# Side-chain changes in a minibinder against 7,8-dihydroneopterin aldolase

The target was 7,8-dihydroneopterin aldolase from Gammaproteobacteria.

Target sequence: MDKVFIKGLEVDAVIGVYDWEKQVRQPLVFDLEMAWNIRVAAQTDDLMHALNYQAVAEFVERFVREQHFQLLESLLDRLADSLMQEFGMPWLSIQVEKPAVVPQARAVGLRIERGDEF

Starting binder sequence: GLSERERWRLILEAGYEVQARISRLGGDLDPLEEFLKEFLRAHVDDPEDFEAIKEIIMKSIEKEVREAAAAQ

The two are predicted to dock like this:
Amino acid sequence: MDKVFIKGLEVDAVIGVYDWEKQVRQPLVFDLEMAWNIRVAAQTDDLMHALNYQAVAEFVERFVREQHFQLLESLLDRLADSLMQEFGMPWLSIQVEKPAVVPQARAVGLRIERGDEF
Amino acid sequence: GLSERERWRLILEAGYEVQARISRLGGDLDPLEEFLKEFLRAHVDDPEDFEAIKEIIMKSIEKEVREAAAAQ
Repeated sequence: MDKVFIKGLEVDAVIGVYDWEKQVRQPLVFDLEMAWNIRVAAQTDDLMHALNYQAVAEFVERFVREQHFQLLESLLDRLADSLMQEFGMPWLSIQVEKPAVVPQARAVGLRIERGDEF
Repeated sequence: GLSERERWRLILEAGYEVQARISRLGGDLDPLEEFLKEFLRAHVDDPEDFEAIKEIIMKSIEKEVREAAAAQ
């Protein structure tokens, strides 16, 4: 299935279980891949048939900025459900990275997939 | 003083560094606070930022240690 993607979407988020984590925002970086049949948009050259990745990016930013999560697992699970409900893609992959605590790693993160490409 | 993002980064770094020492020191607050002061002296020049960051971290650590002791 054709994919629309957004890479490197940075959002400052409240995330973590410790009280000091709740006092700050961390730069989370999202990579999204979304199944979307692009044929109609390609044949018509009409924006109304395309998946609007600007709208997706703004939705992610708003969702993450407005809600506080302790776990990346909860954040991604809720975000994936909300994106699929709002935009209707049949399949979605989301990866999130946050700055690593350990100096040997640049980031730590989580990647999930939801839905069926069919 | 520090920019907002620099302050956030330092709070996180300090929090994780002190947190790592709790498991080794059995929750003794005095050496934890001394470690935190040394860490902050190396990173923070402005006294208001220093005290604000120290208070955020120590308040959280004191709560965590107290709750862990009560659960034992």

All structures and binding effects described here were predicted by computation, and none was measured.

## 1. I11Y

The first change put tyrosine in place of I11, which lay on helix 1 of the binder and rested against target V24. With I11Y, the binder was predicted to grip the target worse, and the starting design remained the baseline.

The variant could not be placed reliably on the target. A plausible explanation is that the aromatic ring needed more room than the space beside V24 offered.

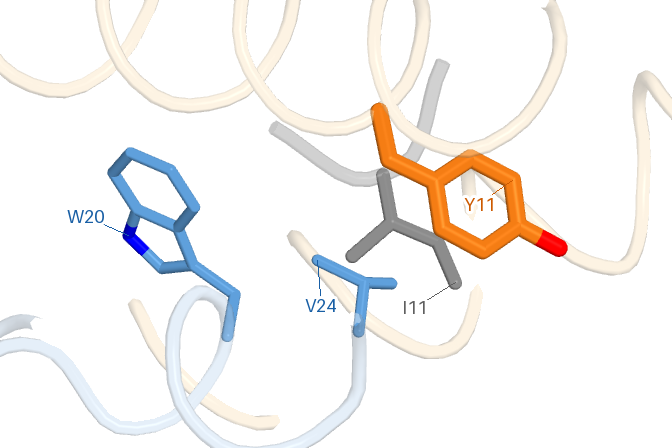
Binder change I11Y near target W20 and V24, with the old side chain in gray, the new one in orange and target residues in blue. Only one of the repeated predictions is pictured each time, with dashes for its possible hydrogen bonds; the text counts only contacts that most of the models share.

## 2. R5N

Binder R5, early in helix 1, formed a salt bridge with target D12 and was changed to asparagine. R5N made predicted binding weaker and was not kept.

N5 had no lasting contact with the target. Binder W8 also traded target R25 for P27, and binder Y16 stopped packing against target E21. The short, neutral amide probably could not replace the reach and positive charge that arginine offered to D12.

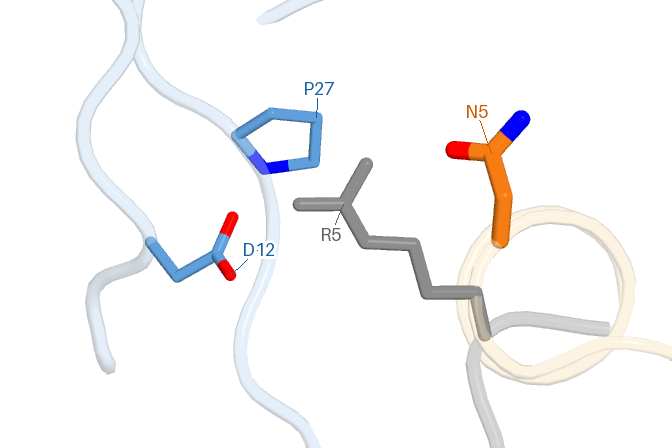
Binder change R5N, shown with target D12 and P27.

## 3. W8D

Aspartate replaced binder W8, whose ring extended from helix 1 to lie against target V24 and R25. With W8D applied, modelled binding was roughly maintained, and the baseline kept its tryptophan.

D8 still touched V24 and made a hydrogen bond to the backbone of R25. Elsewhere, binder Y16 and S60 gained hydrogen bonds to target K98 and the W20 backbone, respectively, and binder E64 met target Y18. Binder L12 parted from target E21, as did binder I57 from W20. The new polar contacts may have balanced the lost packing.

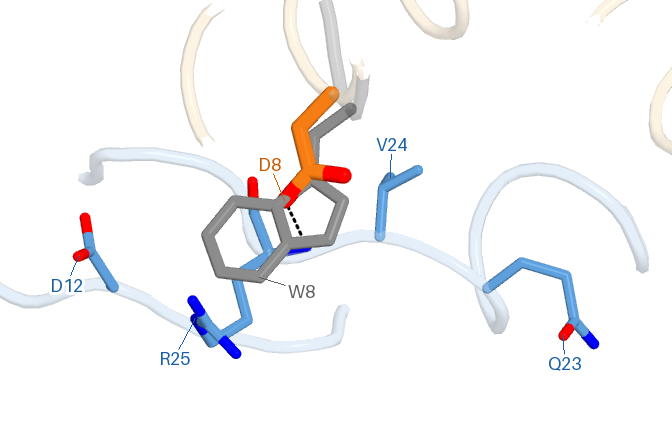
Binder change W8D beside target D12, Q23, V24 and R25.

## 4. Q19E

Binder Q19, farther along helix 1, sat against target Y18 and W20 and was changed to the similarly shaped glutamate. Relative to the baseline, Q19E was predicted to be beneficial for binding, and it was carried forward.

E19 kept both aromatic neighbours and added a hydrogen bond to W20. Binder S60 gained a hydrogen bond to the W20 backbone, while binder L12 and I57 lost their packing against target E21 and W20, respectively. A carboxylate is a good acceptor for an indole NH, which may account for the gain.

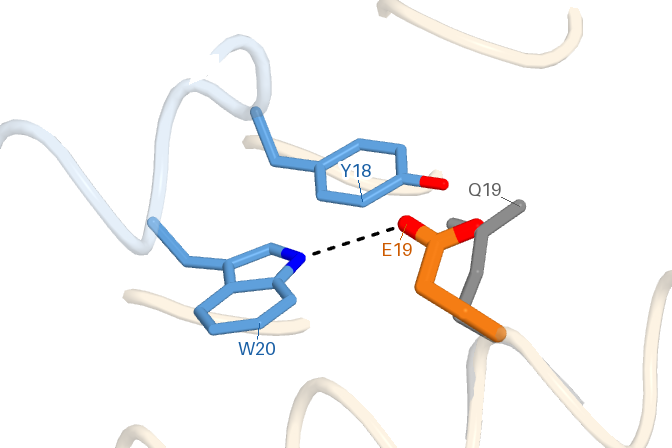
Binder change Q19E next to target Y18 and W20.

## 5. I11V

In the new baseline, binder I11 touched target W20 as well as V24. Valine shortened this side chain by one carbon. With I11V, the binder was computed to grip the target better, and Q19E/I11V became the baseline.

V11 stayed against V24 but no longer reached W20, and no new contact explained the gain. Taken with the tyrosine variant, the result suggested a tight site where a smaller hydrophobic group sat more comfortably.

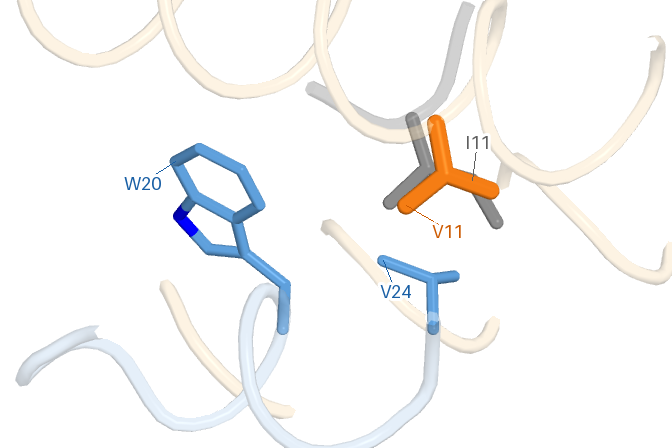
Binder change I11V, shown with target W20 and V24.

## 6. E48A

Binder E48, on helix 3, had no persistent contact with the target and was replaced by alanine. E48A made essentially no difference to predicted binding, so the baseline stood.

A48 likewise stayed clear of the target. Alanine suits a helix, and the charge it removed was apparently not needed for recognition.

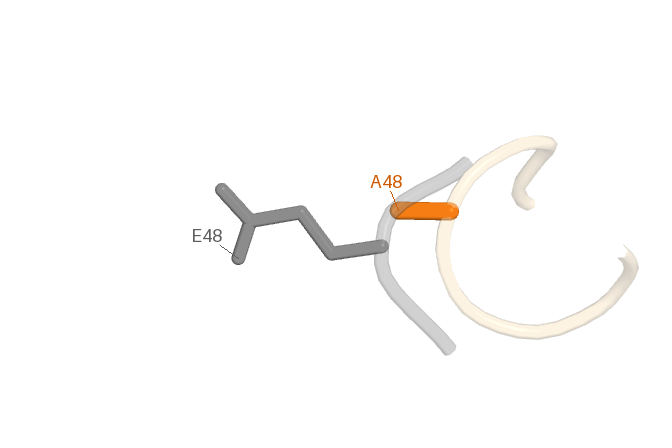
Binder change E48A, with no target residue near enough to be drawn.

## 7. K54F

Phenylalanine replaced binder K54, another helix 3 residue without a regular partner on the target. With K54F applied, binding was expected to be reduced, and the change was set aside.

F54 did not engage the target either, yet the interface shifted. Binder W8 left target D12 and gained P27 and P99, binder I57 settled against target W20, and binder L12 and Y16 lost packing against target V24 and E21, respectively. The effect was presumably indirect, perhaps through a change in how the helices sat together.

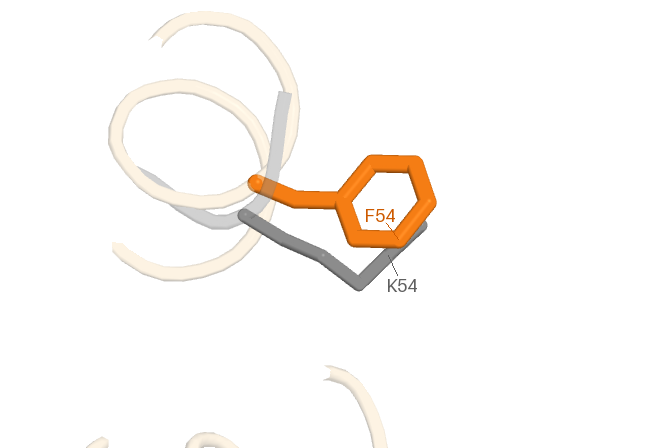
Binder change K54F, with no target residue close enough to appear.

## 8. I57V

Binder I57, on helix 3, only grazed target W20 in the baseline and was shortened to valine. I57V was predicted to be detrimental to binding, and isoleucine was retained.

V57 had no stable target contact. Binder E19 lost its hydrogen bond to W20, binder I56 lost its packing there, and binder E64 left target Y18. Binder L12 regained target E21 and binder S60 formed a hydrogen bond to target D19, evidently without making up the difference. Isoleucine may have helped to hold its neighbours in place around W20.

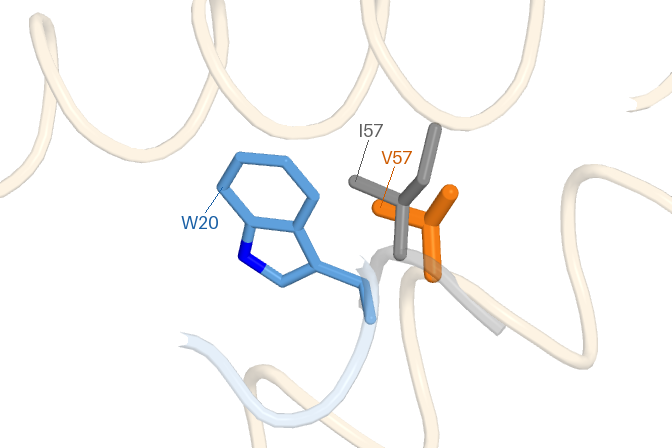
Binder change I57V near target W20.

## 9. S60R

Binder S60, on helix 3, nestled against target D19 and W20 and made a hydrogen bond to the W20 backbone. It was changed to arginine. With S60R, the binder was predicted to grip the target far worse, and the baseline was unchanged.

No dependable bound arrangement emerged. Serine can approach a backbone closely with its small hydroxyl group, whereas arginine probably both removed that bond and crowded the site.

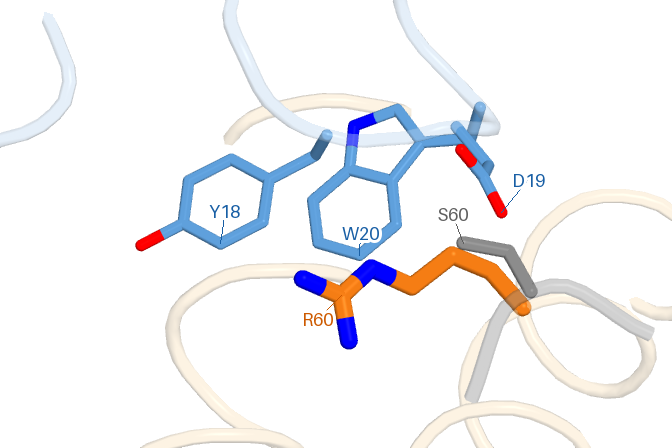
Binder change S60R beside target Y18, D19 and W20.

## 10. V11W

Tryptophan replaced binder V11, the helix 1 residue lying against target V24. V11W made computed binding much weaker, and valine stayed.

The position of this variant on the target was uncertain. The result nevertheless fitted a size limit at position 11, where valine was preferred to isoleucine and both aromatic replacements were unfavorable.

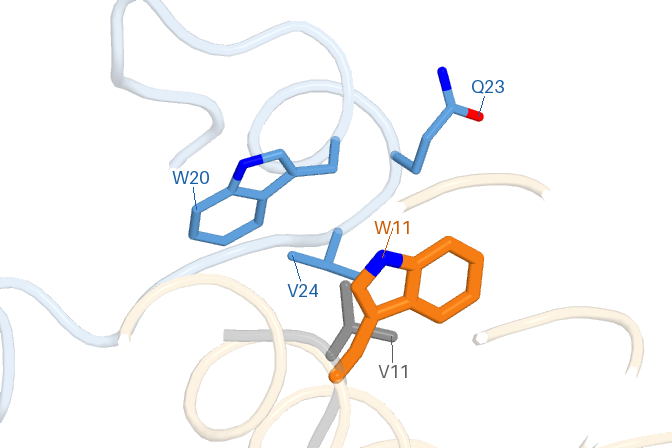
Binder change V11W, shown with target W20, Q23 and V24.

## 11. E64H

Binder E64, late in helix 3, leaned on target Y18 and was changed to histidine. With E64H applied, modelled binding was reduced, so the change was not adopted.

H64 did not hold on to Y18. Binder E19 and S60 lost their hydrogen bonds to target W20, and S60 also drew away from target D19, although binder L12 and I57 regained packing against target E21 and W20. The flexible glutamate may have steadied this end of the interface in a way that the shorter, ring-bearing histidine could not.

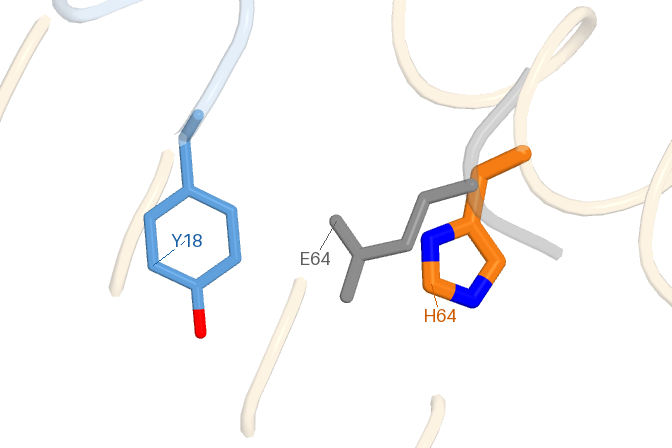
Binder change E64H next to target Y18.

## 12. I56F

Phenylalanine replaced binder I56, which reached from helix 3 to target W20 and Q23. Relative to the baseline, I56F was predicted to be strongly detrimental to binding, and it was discarded.

F56 touched the same residues, and the only contact lost was between binder S60 and target D19. The contacts alone did not explain so large an effect. The rigid ring may have fitted poorly where the branched aliphatic side chain had been.

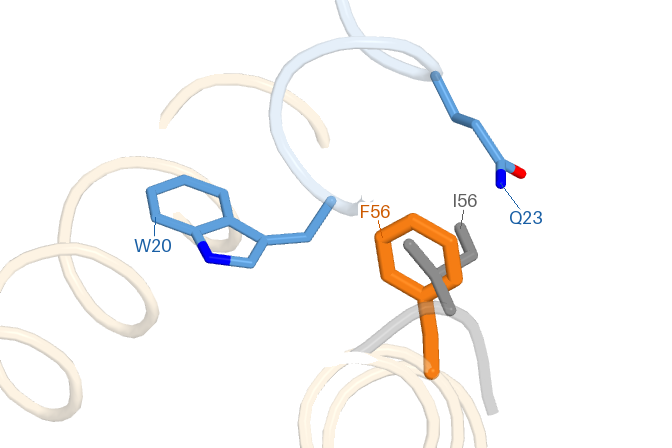
Binder change I56F beside target W20 and Q23.

## 13. I57K

Binder I57, in marginal contact with target W20, was next changed to lysine. With I57K, the binder was expected to grip the target much worse, and the baseline again kept isoleucine.

The variant had no well-defined placement on the target. Since both shortening this residue and giving it a charge were unfavorable, the position probably needed enough hydrophobic bulk to support the surface around W20.

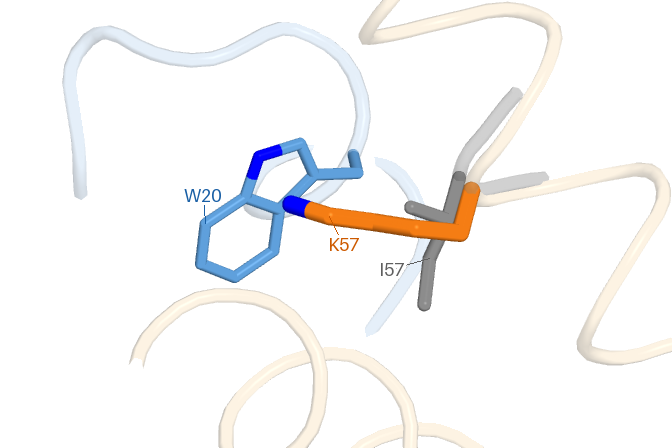
Binder change I57K near target W20, with the variant superimposed on the pose of the baseline.

## 14. E19Q

Binder E19 lay against target Y18 and W20 and was hydrogen-bonded to the latter. This change restored the original glutamine, now in a binder carrying V11. E19Q made predicted binding scarcely different, and E19 remained in the baseline.

Q19 kept the Y18 contact and the hydrogen bond to W20, though it no longer packed against W20. Binder Y16 gained target A100, and binder E64 lost Y18. Glutamine had lacked this hydrogen bond in the starting design, so the earlier benefit of glutamate may have owed more to the bond than to the charge.

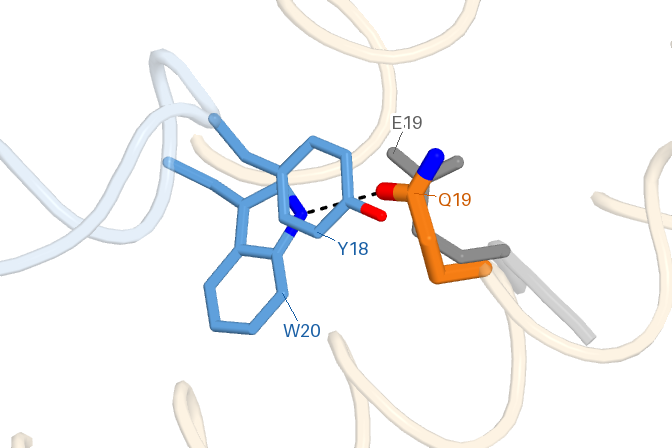
Binder change E19Q, shown with target Y18 and W20.

## 15. E19S

The same binder residue, E19, with its contacts to target Y18 and W20, was cut back to serine. With E19S applied, computed binding was greatly reduced, and glutamate was kept.

The complex could not be modelled with confidence. Although serine can form hydrogen bonds, it was probably too short to reach W20 or to cover Y18 as glutamate and glutamine could.

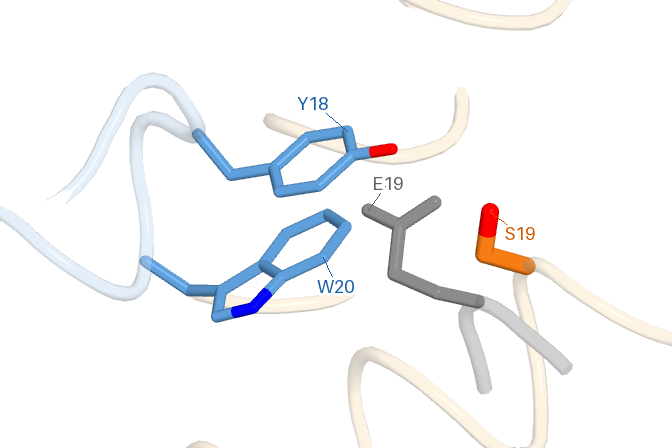
Binder change E19S beside target Y18 and W20.

## 16. G15M

Methionine replaced binder G15, a helix 1 residue that just brushed target W20. G15M was predicted to be highly detrimental to binding relative to the baseline, and it was not carried forward.

No convincing binding mode was found. Glycine is usually a poor helix former, but here its lack of a side chain probably left room for the W20 ring, which methionine would have displaced.

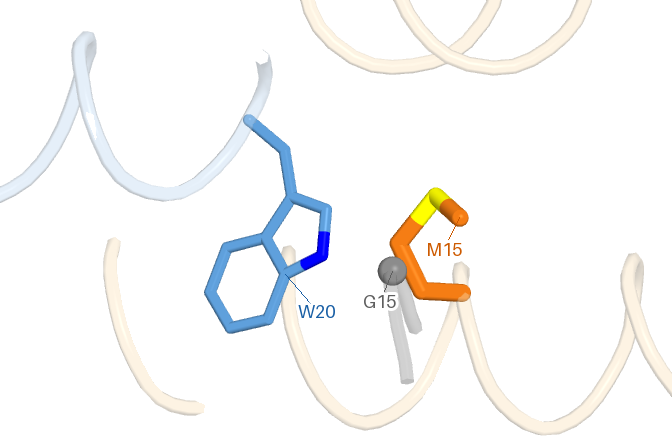
Binder change G15M next to target W20.

## 17. L12T

Binder L12, on helix 1, contacted target V24 and Q26 and was changed to the smaller, more polar threonine. With L12T, the binder was predicted to grip the target far better, and this variant became the baseline.

T12 kept Q26 and exchanged V24 for target W20. Binder Y16 gained packing against target Q26 and A100, and binder E17 reached target P103. Threonine itself showed no hydrogen bond to the target, so its smaller size may have been what mattered, allowing helix 1 to settle more closely.

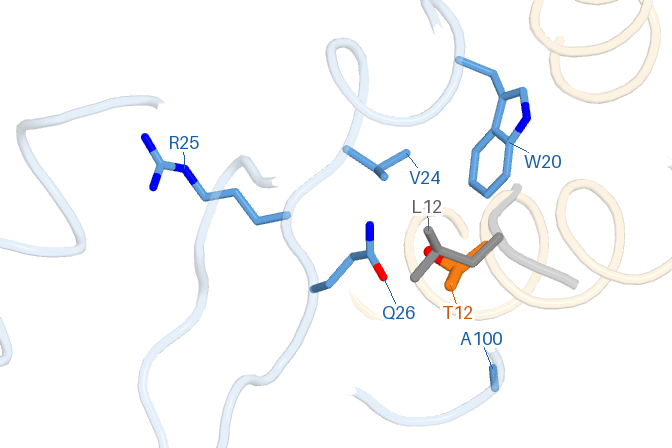
Binder change L12T among target W20, V24, R25, Q26 and A100.

## The final design and what the target favored

The best design carried I11V/L12T/Q19E. Its interface was modelled with confidence, and it was predicted to bind far better than the starting design.

Final binder sequence: GLSERERWRLVTEAGYEVEARISRLGGDLDPLEEFLKEFLRAHVDDPEDFEAIKEIIMKSIEKEVREAAAAQ

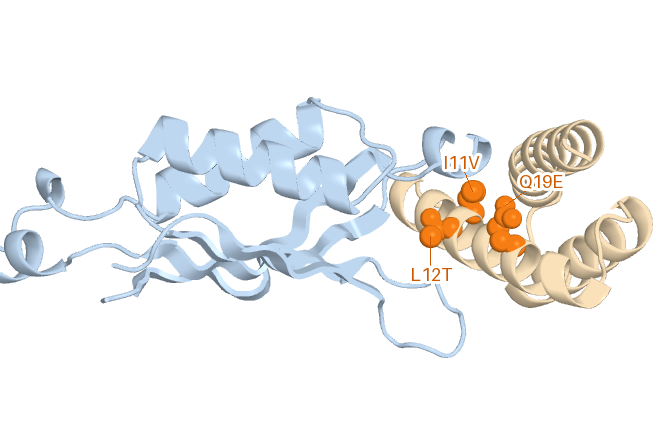
The whole final complex, with the target in pale blue, the binder in pale orange and the side chains that differ from the start as orange spheres.

The predictions favored a binder that enclosed target W20 between helices 1 and 3 without crowding it. On helix 1, this meant compact residues: valine at 11 against target V24, threonine at 12 against W20 and Q26, and glycine at 15. Position 19 called for a polar side chain long enough to lie against target Y18 and form a hydrogen bond to W20. Glutamate did this, as did glutamine once V11 was present.

On helix 3, the predictions favored isoleucine at 56 and 57, serine at 60 to bond with the backbone of target D19 and W20, and glutamate at 64 against Y18. Toward the other end of the interface, binder R5 supplied a positive charge for target E10 and D12, while position 8 tolerated either tryptophan or aspartate. In the final model, binder Y16 made hydrogen bonds to target E21, Q26 and K98, and binder K63 formed a salt bridge with target D19, but neither position was varied.

Predicted binding suffered from aromatic residues at binder positions 11 and 56, long side chains at 15 and 60, short ones at 5 and 19, valine or lysine at 57, and histidine at 64. Phenylalanine at 54 was also unfavorable, even though it had no steady contact with the target.